How does an antibody grip a surface where small hydrophobic side chains lie among exposed backbone and scattered charges? Greasy patches need a close fit, while polar groups need partners to replace the water they lose. That is the problem posed by this site on a lipoyl-binding domain-containing protein from Actinomycetota.

The target sequence: MAVLVTMPALGEDIVEGTVIRWLKQVGDRVEAGEPLVEVSTDKVDTEIPAEASGELHEIRVPAGRTAPVGTPIAVIEPLADVDDGGPGPGA

The starting antibody Fv: VH: EVTLKESGPALVKPTQTLTLTCTFSGFSLSTSGIGVGWIRQPPGKALEWLANIESDDQKFYNPSLKNRLTISKDTSKNQVVLTMTNMDPVDTATYYCARLRSVVLDVWGQGTMVTVSS VL: DIQMTQSPSSLSASVGDRVTITCLASEDINKNVAWYQQKPGKAPKLLIYAADFLHSGVPSRFSGSGSGTDYTLTISSLQPEDFATYYCQQIDEYPWTFGGGTKVEIK

Predicted complex (target, then binder):
Amino acid sequence: MAVLVTMPALGEDIVEGTVIRWLKQVGDRVEAGEPLVEVSTDKVDTEIPAEASGELHEIRVPAGRTAPVGTPIAVIEPLADVDDGGPGPGA
Amino acid sequence: EVTLKESGPALVKPTQTLTLTCTFSGFSLSTSGIGVGWIRQPPGKALEWLANIESDDQKFYNPSLKNRLTISKDTSKNQVVLTMTNMDPVDTATYYCARLRSVVLDVWGQGTMVTVSS
Amino acid sequence: DIQMTQSPSSLSASVGDRVTITCLASEDINKNVAWYQQKPGKAPKLLIYAADFLHSGVPSRFSGSGSGTDYTLTISSLQPEDFATYYCQQIDEYPWTFGGGTKVEIK
Repeated sequence: MAVLVTMPALGEDIVEGTVIRWLKQVGDRVEAGEPLVEVSTDKVDTEIPAEASGELHEIRVPAGRTAPVGTPIAVIEPLADVDDGGPGPGA
Repeated sequence: EVTLKESGPALVKPTQTLTLTCTFSGFSLSTSGIGVGWIRQPPGKALEWLANIESDDQKFYNPSLKNRLTISKDTSKNQVVLTMTNMDPVDTATYYCARLRSVVLDVWGQGTMVTVSS
Repeated sequence: DIQMTQSPSSLSASVGDRVTITCLASEDINKNVAWYQQKPGKAPKLLIYAADFLHSGVPSRFSGSGSGTDYTLTISSLQPEDFATYYCQQIDEYPWTFGGGTKVEIK
């Protein structure tokens, strides 16, 4: 199952963040925990780690754009042999 | 196998507080990017999102029900609890809990019908 | 809040027909849409997420498409088990909102 990476809550009263730059390109392999994107808010700039291992399939919020907390910003597609974190659909 | 099951009263009087428990198996709320959401559906009507709780304890509520909803989790018991205050007959619905994987509601419980009537 | 306008509200079709259901978002939701199937008395089942990703175990006759504000669920050859109500949901921003549903009935 593909993983939608979202704009995280970066502190109390933070309602949105701006993507500063992507640290990976579409088509790149990523590992869970690896820095994926740098985001900025009124209070803090930080790196967001990849939530899953796989291929960076799509960037939905390009650098320079702002997204609310909880909004999908990228899609990671797990490789066929890397399905170890999420249970599948019900039996 | 991932399963979720809603439990709580089938009948509630107006003004009472509804407490619903989602008990699940096959996943853990200690896993990053995992959560549970609550959705309701009045008879013959569309689905309405209520609230989400994520593994890091981040919570989101439907603002149309602001101040009536409280969501909490007990990771060790594989449970999520939704409390809804000041129930009214218009709140009569089937209530579902569902696994949240990122922002996707990918596995749903069977639902529990709650009737609010004098 | 983002409103999802789903059309048609109902349709009648025969086994083997190509069925198309649309959702119009009140603003650009950047492909952040999911589609669900619900049979009477049952919980919804996820079919499609992120506009065009097929959920595991869903038959390949189901597909999703669209961008911006306009999104479509297509059933390429309707089967007897596909008679159900279908819902779209935007997952672009909170509060999450659903379309009003499309009931697909046997002609």

All structures and outcomes here are computed, and none has been measured. Binder residues carry H: or L: for the heavy or light chain, and target residues have no prefix. Numbering runs sequentially along each chain. Each candidate modifies the parent sequence, the best design so far.

## Three light-chain positions

Up, down, or flat: binding after L:N32D, L:H55L and L:Y94L? Far down, in the prediction. In the parent, L:Asn32 hydrogen-bonds to Arg60 and rests against Pro72, L:Tyr94 grazes Val69 and Gly70, and L:His55 has no lasting contact. Aspartate might seem a natural partner for arginine, but this candidate has no reliable bound structure, and no single swap can be blamed.

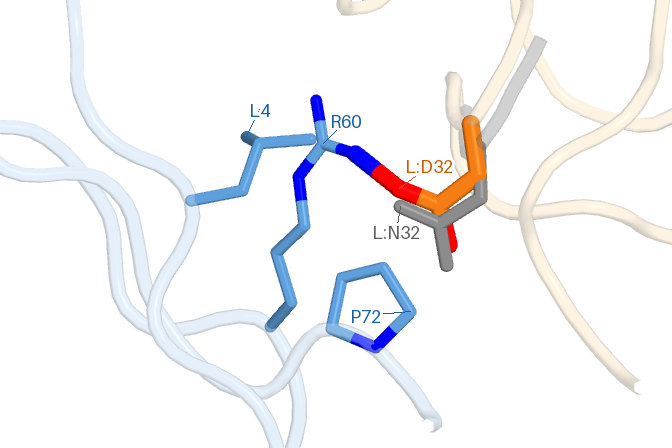
L:N32D beside Leu4, Arg60 and Pro72, with the old side chain gray, the new one orange and target residues blue. Each close-up shows one of several predicted models, with close polar atoms joined by dashes; the description keeps to bonds found in a majority of the models.

## Phenylalanine in CDR-H3

Is binding impaired by H:R101F? Yes, predicted binding is badly impaired. H:Arg101 lies against Met1, at the target's N-terminus. An aromatic ring often suits methionine, yet no convincing complex forms. Arginine's flexibility or polar tip may matter in this parent.

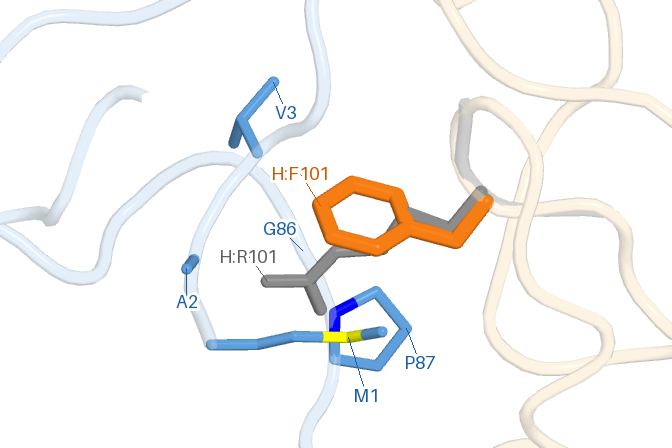
H:R101F overlaid on the parent's pose, near Met1, Ala2 and Val3.

## Edits across three loops

Is the candidate with H:F27L, L:K31Q and L:S56I worse at binding than the parent sequence? Yes, it is predicted to be much worse. L:Lys31 only brushes Glu58 and Arg60, and the other two residues make no consistent contact. Such sparse contacts don't explain why the candidate's placement becomes uncertain.

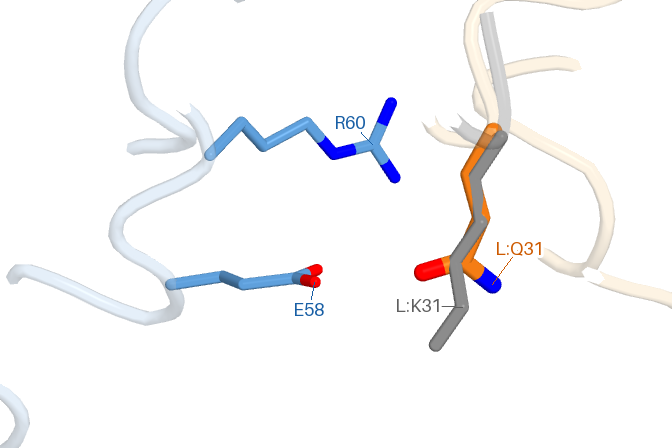
L:K31Q overlaid on the parent's pose, near Glu58 and Arg60.

## Tryptophan in CDR-H3

Tighter or looser binding after H:R101W? Much looser, as modelled. The flexible arginine against Met1 becomes a rigid double ring, and no dependable binding arrangement emerges. As with phenylalanine, added hydrophobic surface alone seems insufficient here.

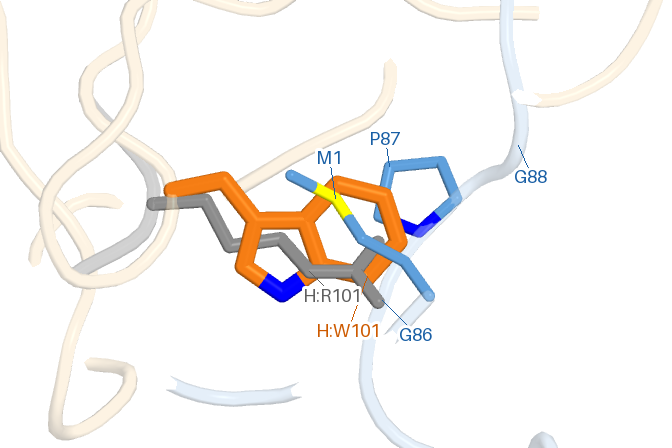
H:R101W overlaid on the parent's pose, near Met1, Gly86 and Pro87.

## Two aspartates and a valine

Do H:R99D, L:N30D and L:Y49V improve or worsen binding? They sharply worsen predicted binding. In the parent, L:Tyr49 covers Met1, Ala2 and Leu4 and hydrogen-bonds to the Ala2 backbone. L:Asn30 bonds to the Arg60 backbone, while H:Arg99 has no regular target partner. Valine lacks tyrosine's reach and hydroxyl, a plausible cost, but the charge changes could also contribute, and the new contacts cannot be placed.

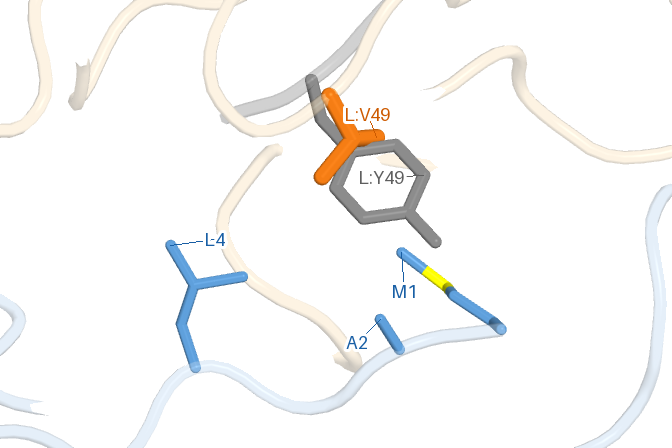
L:Y49V overlaid on the parent's pose, near Met1, Ala2 and Leu4.

## Tyrosine and methionine in CDR-H3

Does binding go up, go down or stay flat after H:R101Y and H:L105M? It is computed to stay about flat. H:Tyr101 keeps Met1, reaches Val3, Gly86 and Pro87, and hydrogen-bonds to the Gly86 backbone. Neither residue at H:105 engages the target. Meanwhile, Leu4 gains contact with H:Val104 and loses it with L:Ala50. A wider footprint brings no clear benefit, so the parent stays.

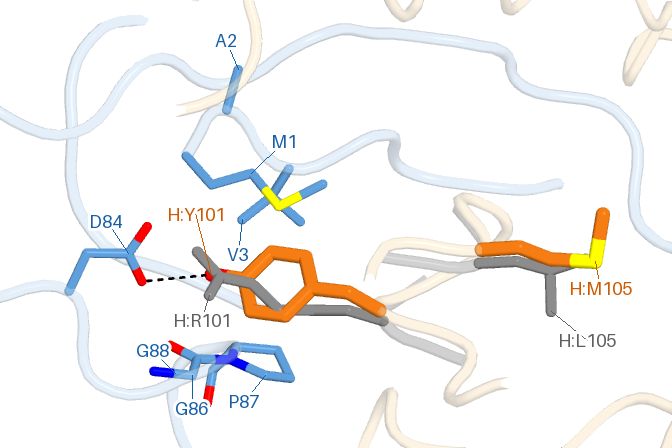
H:R101Y and H:L105M with Met1, Val3, Gly86 and Pro87.

## Proline in CDR-H1

Does H:F27P impair binding? Yes, the prediction is weaker. Neither side chain holds onto the target, but H:Ser102 loses its packing against Leu4. Replacing a large ring with backbone-constraining proline may reshape CDR-H1 and disturb its neighbours.

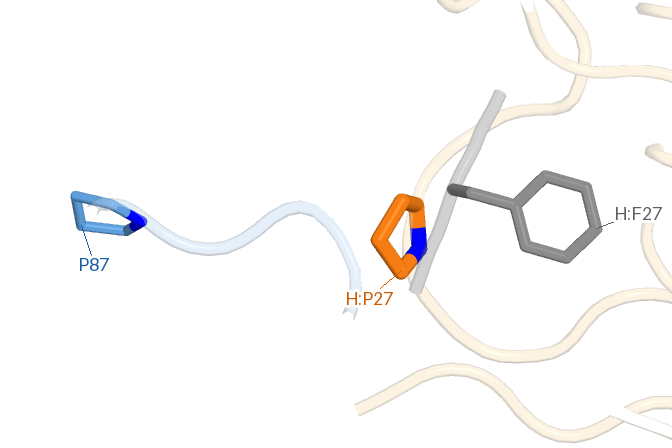
H:F27P shown with Pro87.

## Isoleucine in CDR-L3

Is the L:E93I candidate worse at binding than the parent sequence? No, it is predicted to be better. L:Glu93 only skims Pro68 and Thr71, whereas isoleucine settles against Pro68. Proline's nonpolar ring probably suits a branched hydrocarbon better than a carboxylate. The swap joins the parent sequence.

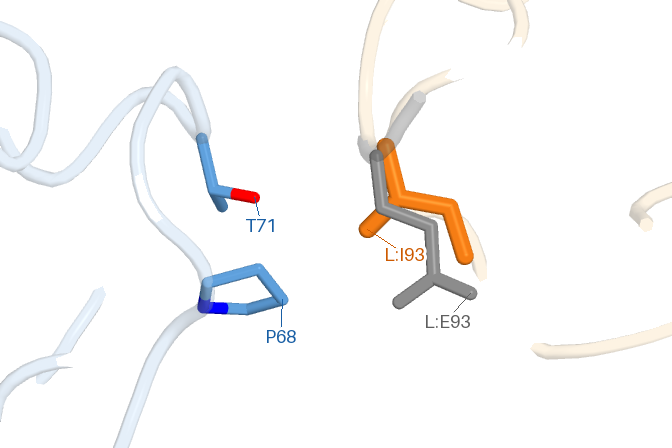
L:E93I beside Pro68 and Thr71.

## Exchanging polar and nonpolar groups

Tighter or looser after H:S102L, H:D106V and L:F53N? Far looser, by prediction. In the parent, H:Ser102 touches Leu4 and hydrogen-bonds to its backbone, H:Asp106 grazes Met1, and L:Phe53 lies across Ala2, His57 and Val75. The candidate gives no trustworthy complex. Leucine may crowd the target strand, and asparagine probably cannot replace the ring's broad face, but these effects are not separated.

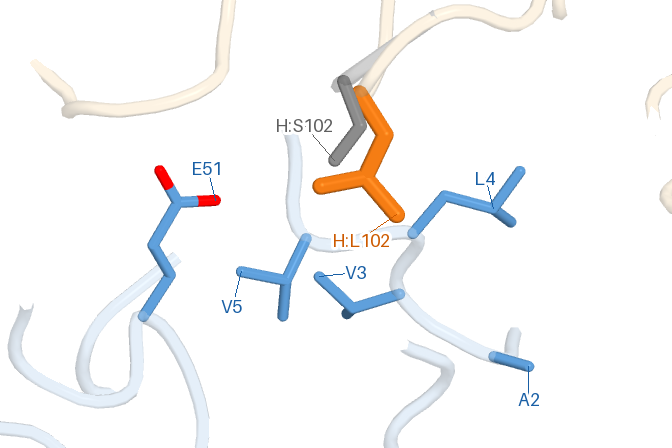
H:S102L overlaid on the parent's pose, near Val3, Leu4 and Glu51.

## Two arginines and a glutamate

Do H:S102R, L:Y49R and L:D92E improve or worsen binding? They are expected to worsen it greatly. The parent residues all make hydrogen bonds: H:Ser102 to the Leu4 backbone, L:Tyr49 to the Ala2 backbone, and L:Asp92 through its own backbone to Thr71. Long, charged arginines plausibly fit poorly against the nonpolar N-terminal stretch, though the candidate's structure is too uncertain to show it.

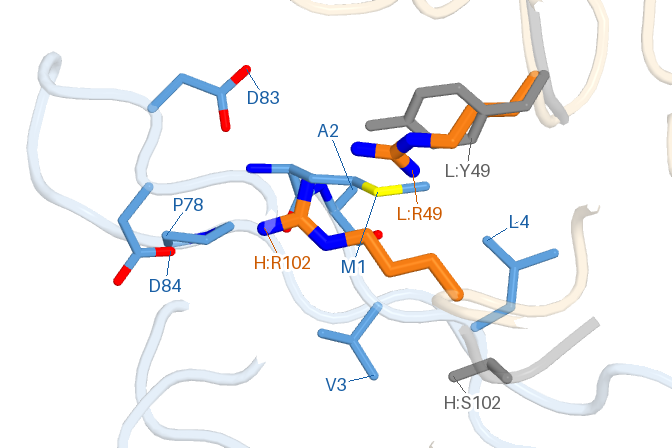
H:S102R and L:Y49R overlaid on the parent's pose, near Met1, Ala2, Val3 and Leu4.

## A leucine and two asparagines

Up, down, or flat after H:G33L, H:D56N and L:D92N? Predicted binding goes up. Where H:Gly33 has no stable contact, leucine reaches Val3 and Glu51. H:56 remains unengaged, and L:Asn92 keeps the backbone hydrogen bond to Thr71. The new packing is an appealing explanation, although removing negative charge near an acidic target could also help. All three swaps carry forward.

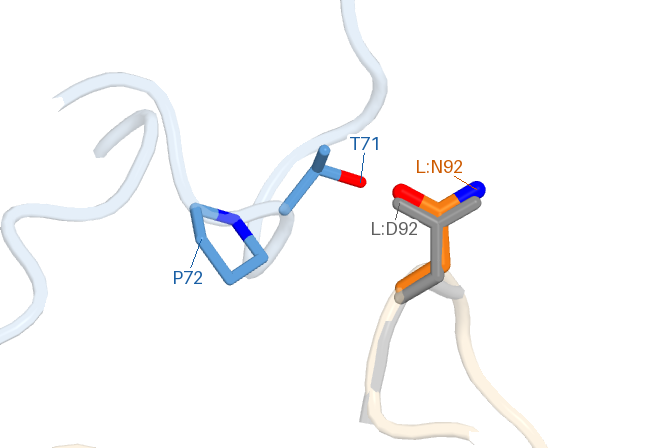
L:D92N beside Thr71 and Pro72.

## Valine, tyrosine and asparagine

Is binding impaired by H:Q58V, H:R101Y and L:H55N? Not at all; modelled binding is enhanced. H:Gln58 merely brushes Ala9 and Val69, while valine sits against Ala9, a match of small nonpolar groups. H:Tyr101 adds Val3 to the Met1 contact, L:Asn55 now lightly touches Met1, and H:Asp106 closes in on it too. Since H:R101Y was earlier part of a neutral pair, the gain may depend on its companions or on the changed parent. All three swaps are kept.

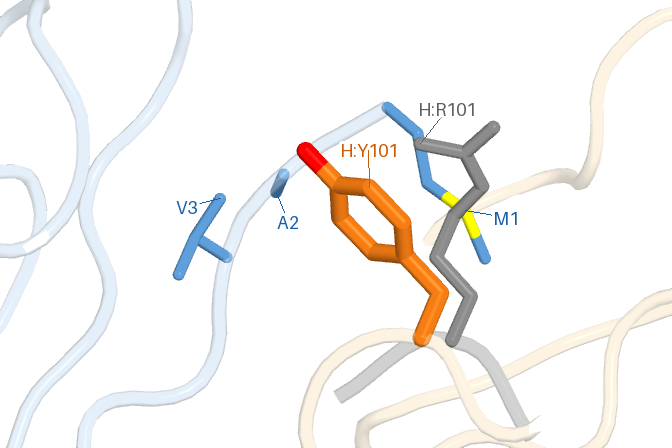
H:R101Y beside Met1, Ala2 and Val3.

## Rearranging aromatic residues

Is the candidate with H:Y101F, H:V103Y and L:Y94D a worse binder than its parent? Yes, far worse in the prediction. H:Tyr101, against Met1 and Val3, loses its hydroxyl. H:Val103, against Leu4 and Thr6, grows much larger, and a charge replaces the light touch of L:Tyr94 on Val69 and Gly70. Crowding at Leu4 is one possible cause, but there is no reliable bound geometry to inspect.

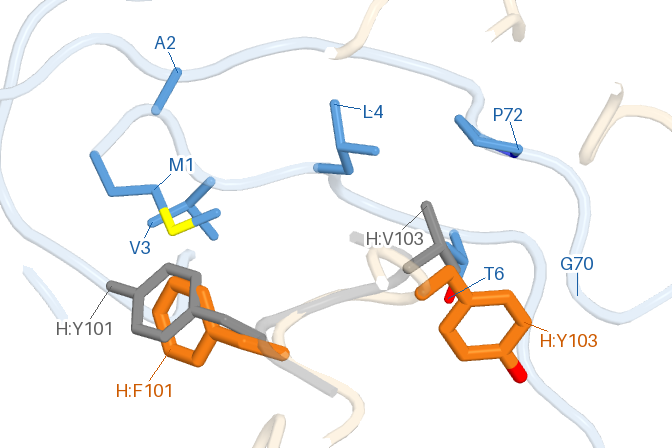
H:V103Y and H:Y101F with Met1, Val3, Leu4 and Thr6.

## Methionine and valine in the heavy chain

Tighter or looser binding after H:I34M and H:Y101V? Tighter, as computed. H:Val101 keeps Met1 but gives up Val3, and H:34 makes no steady contact before or after. Elsewhere, H:Ser32 gains a hydrogen bond to Glu51, while H:Val103 lets go of Thr6. The pair may let the heavy-chain loops settle differently, with a compact side chain sufficient for Met1. Both swaps enter the parent sequence.

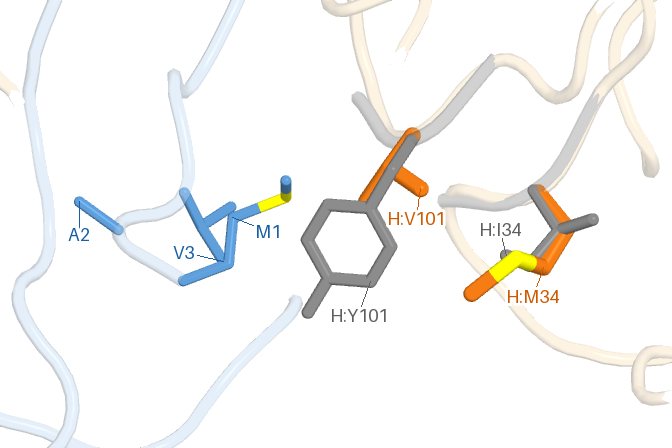
H:Y101V and H:I34M with Met1, Ala2 and Val3.

## Tryptophan and leucine near Met1

Do H:V101W and L:Y49L improve or worsen binding? They worsen predicted binding by a wide margin. Tryptophan extends the Met1 contact to Ala2 and Val3, and H:Val103 regains Thr6, but H:Leu33 loses Val3. L:Leu49 still touches Met1 and Ala2, yet lacks tyrosine's Leu4 contact and its hydrogen bond to the Ala2 backbone. These losses may outweigh the added packing. Neither swap is kept.

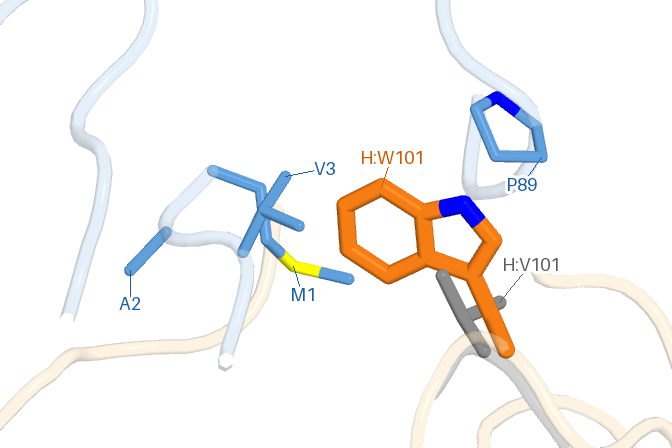
H:V101W beside Met1, Ala2, Val3 and Pro89.

## What the predictions favor

The best design carries H:G33L, H:I34M, H:D56N, H:Q58V, H:R101V, L:H55N, L:D92N and L:E93I. It is predicted to bind far better than the start, with a confidently modelled interface.

Its sequence: VH: EVTLKESGPALVKPTQTLTLTCTFSGFSLSTSLMGVGWIRQPPGKALEWLANIESNDVKFYNPSLKNRLTISKDTSKNQVVLTMTNMDPVDTATYYCARLVSVVLDVWGQGTMVTVSS VL: DIQMTQSPSSLSASVGDRVTITCLASEDINKNVAWYQQKPGKAPKLLIYAADFLNSGVPSRFSGSGSGTDYTLTISSLQPEDFATYYCQQINIYPWTFGGGTKVEIK

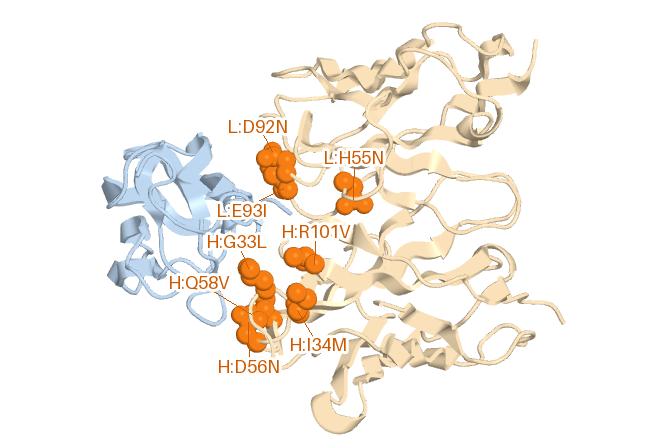
The final complex, with the target pale blue, the binder pale orange and side chains that differ from the start as orange spheres.

The predictions favor a binder that combines nonpolar packing with backbone hydrogen bonds along the target's N-terminal stretch. Aromatic L:Tyr49 and small, polar H:Ser102 bond to Ala2 and Leu4, while H:Val101 and H:Asp106 meet Met1 and H:Val103 meets Leu4. L:Phe53 offers a broad ring to Ala2, His57 and Val75. Neutral amides at L:30 and L:32 partner Arg60, H:Ser32 partners Glu51, and the L:92 backbone holds Thr71.

Around this core, they favor aliphatic side chains: L:Ile93 on Pro68, H:Leu33 on Val3 and Glu51, and H:Val58 on Ala9. Only the isoleucine's benefit is shown in isolation.

They disfavor proline at H:27 and phenylalanine or tryptophan at H:101, although tyrosine is tolerated there. Every candidate replacing L:Tyr49 or H:Ser102 also fares far worse, always alongside other swaps, so the course the predictions support is to preserve those backbone partners and add packing where contact is light or absent.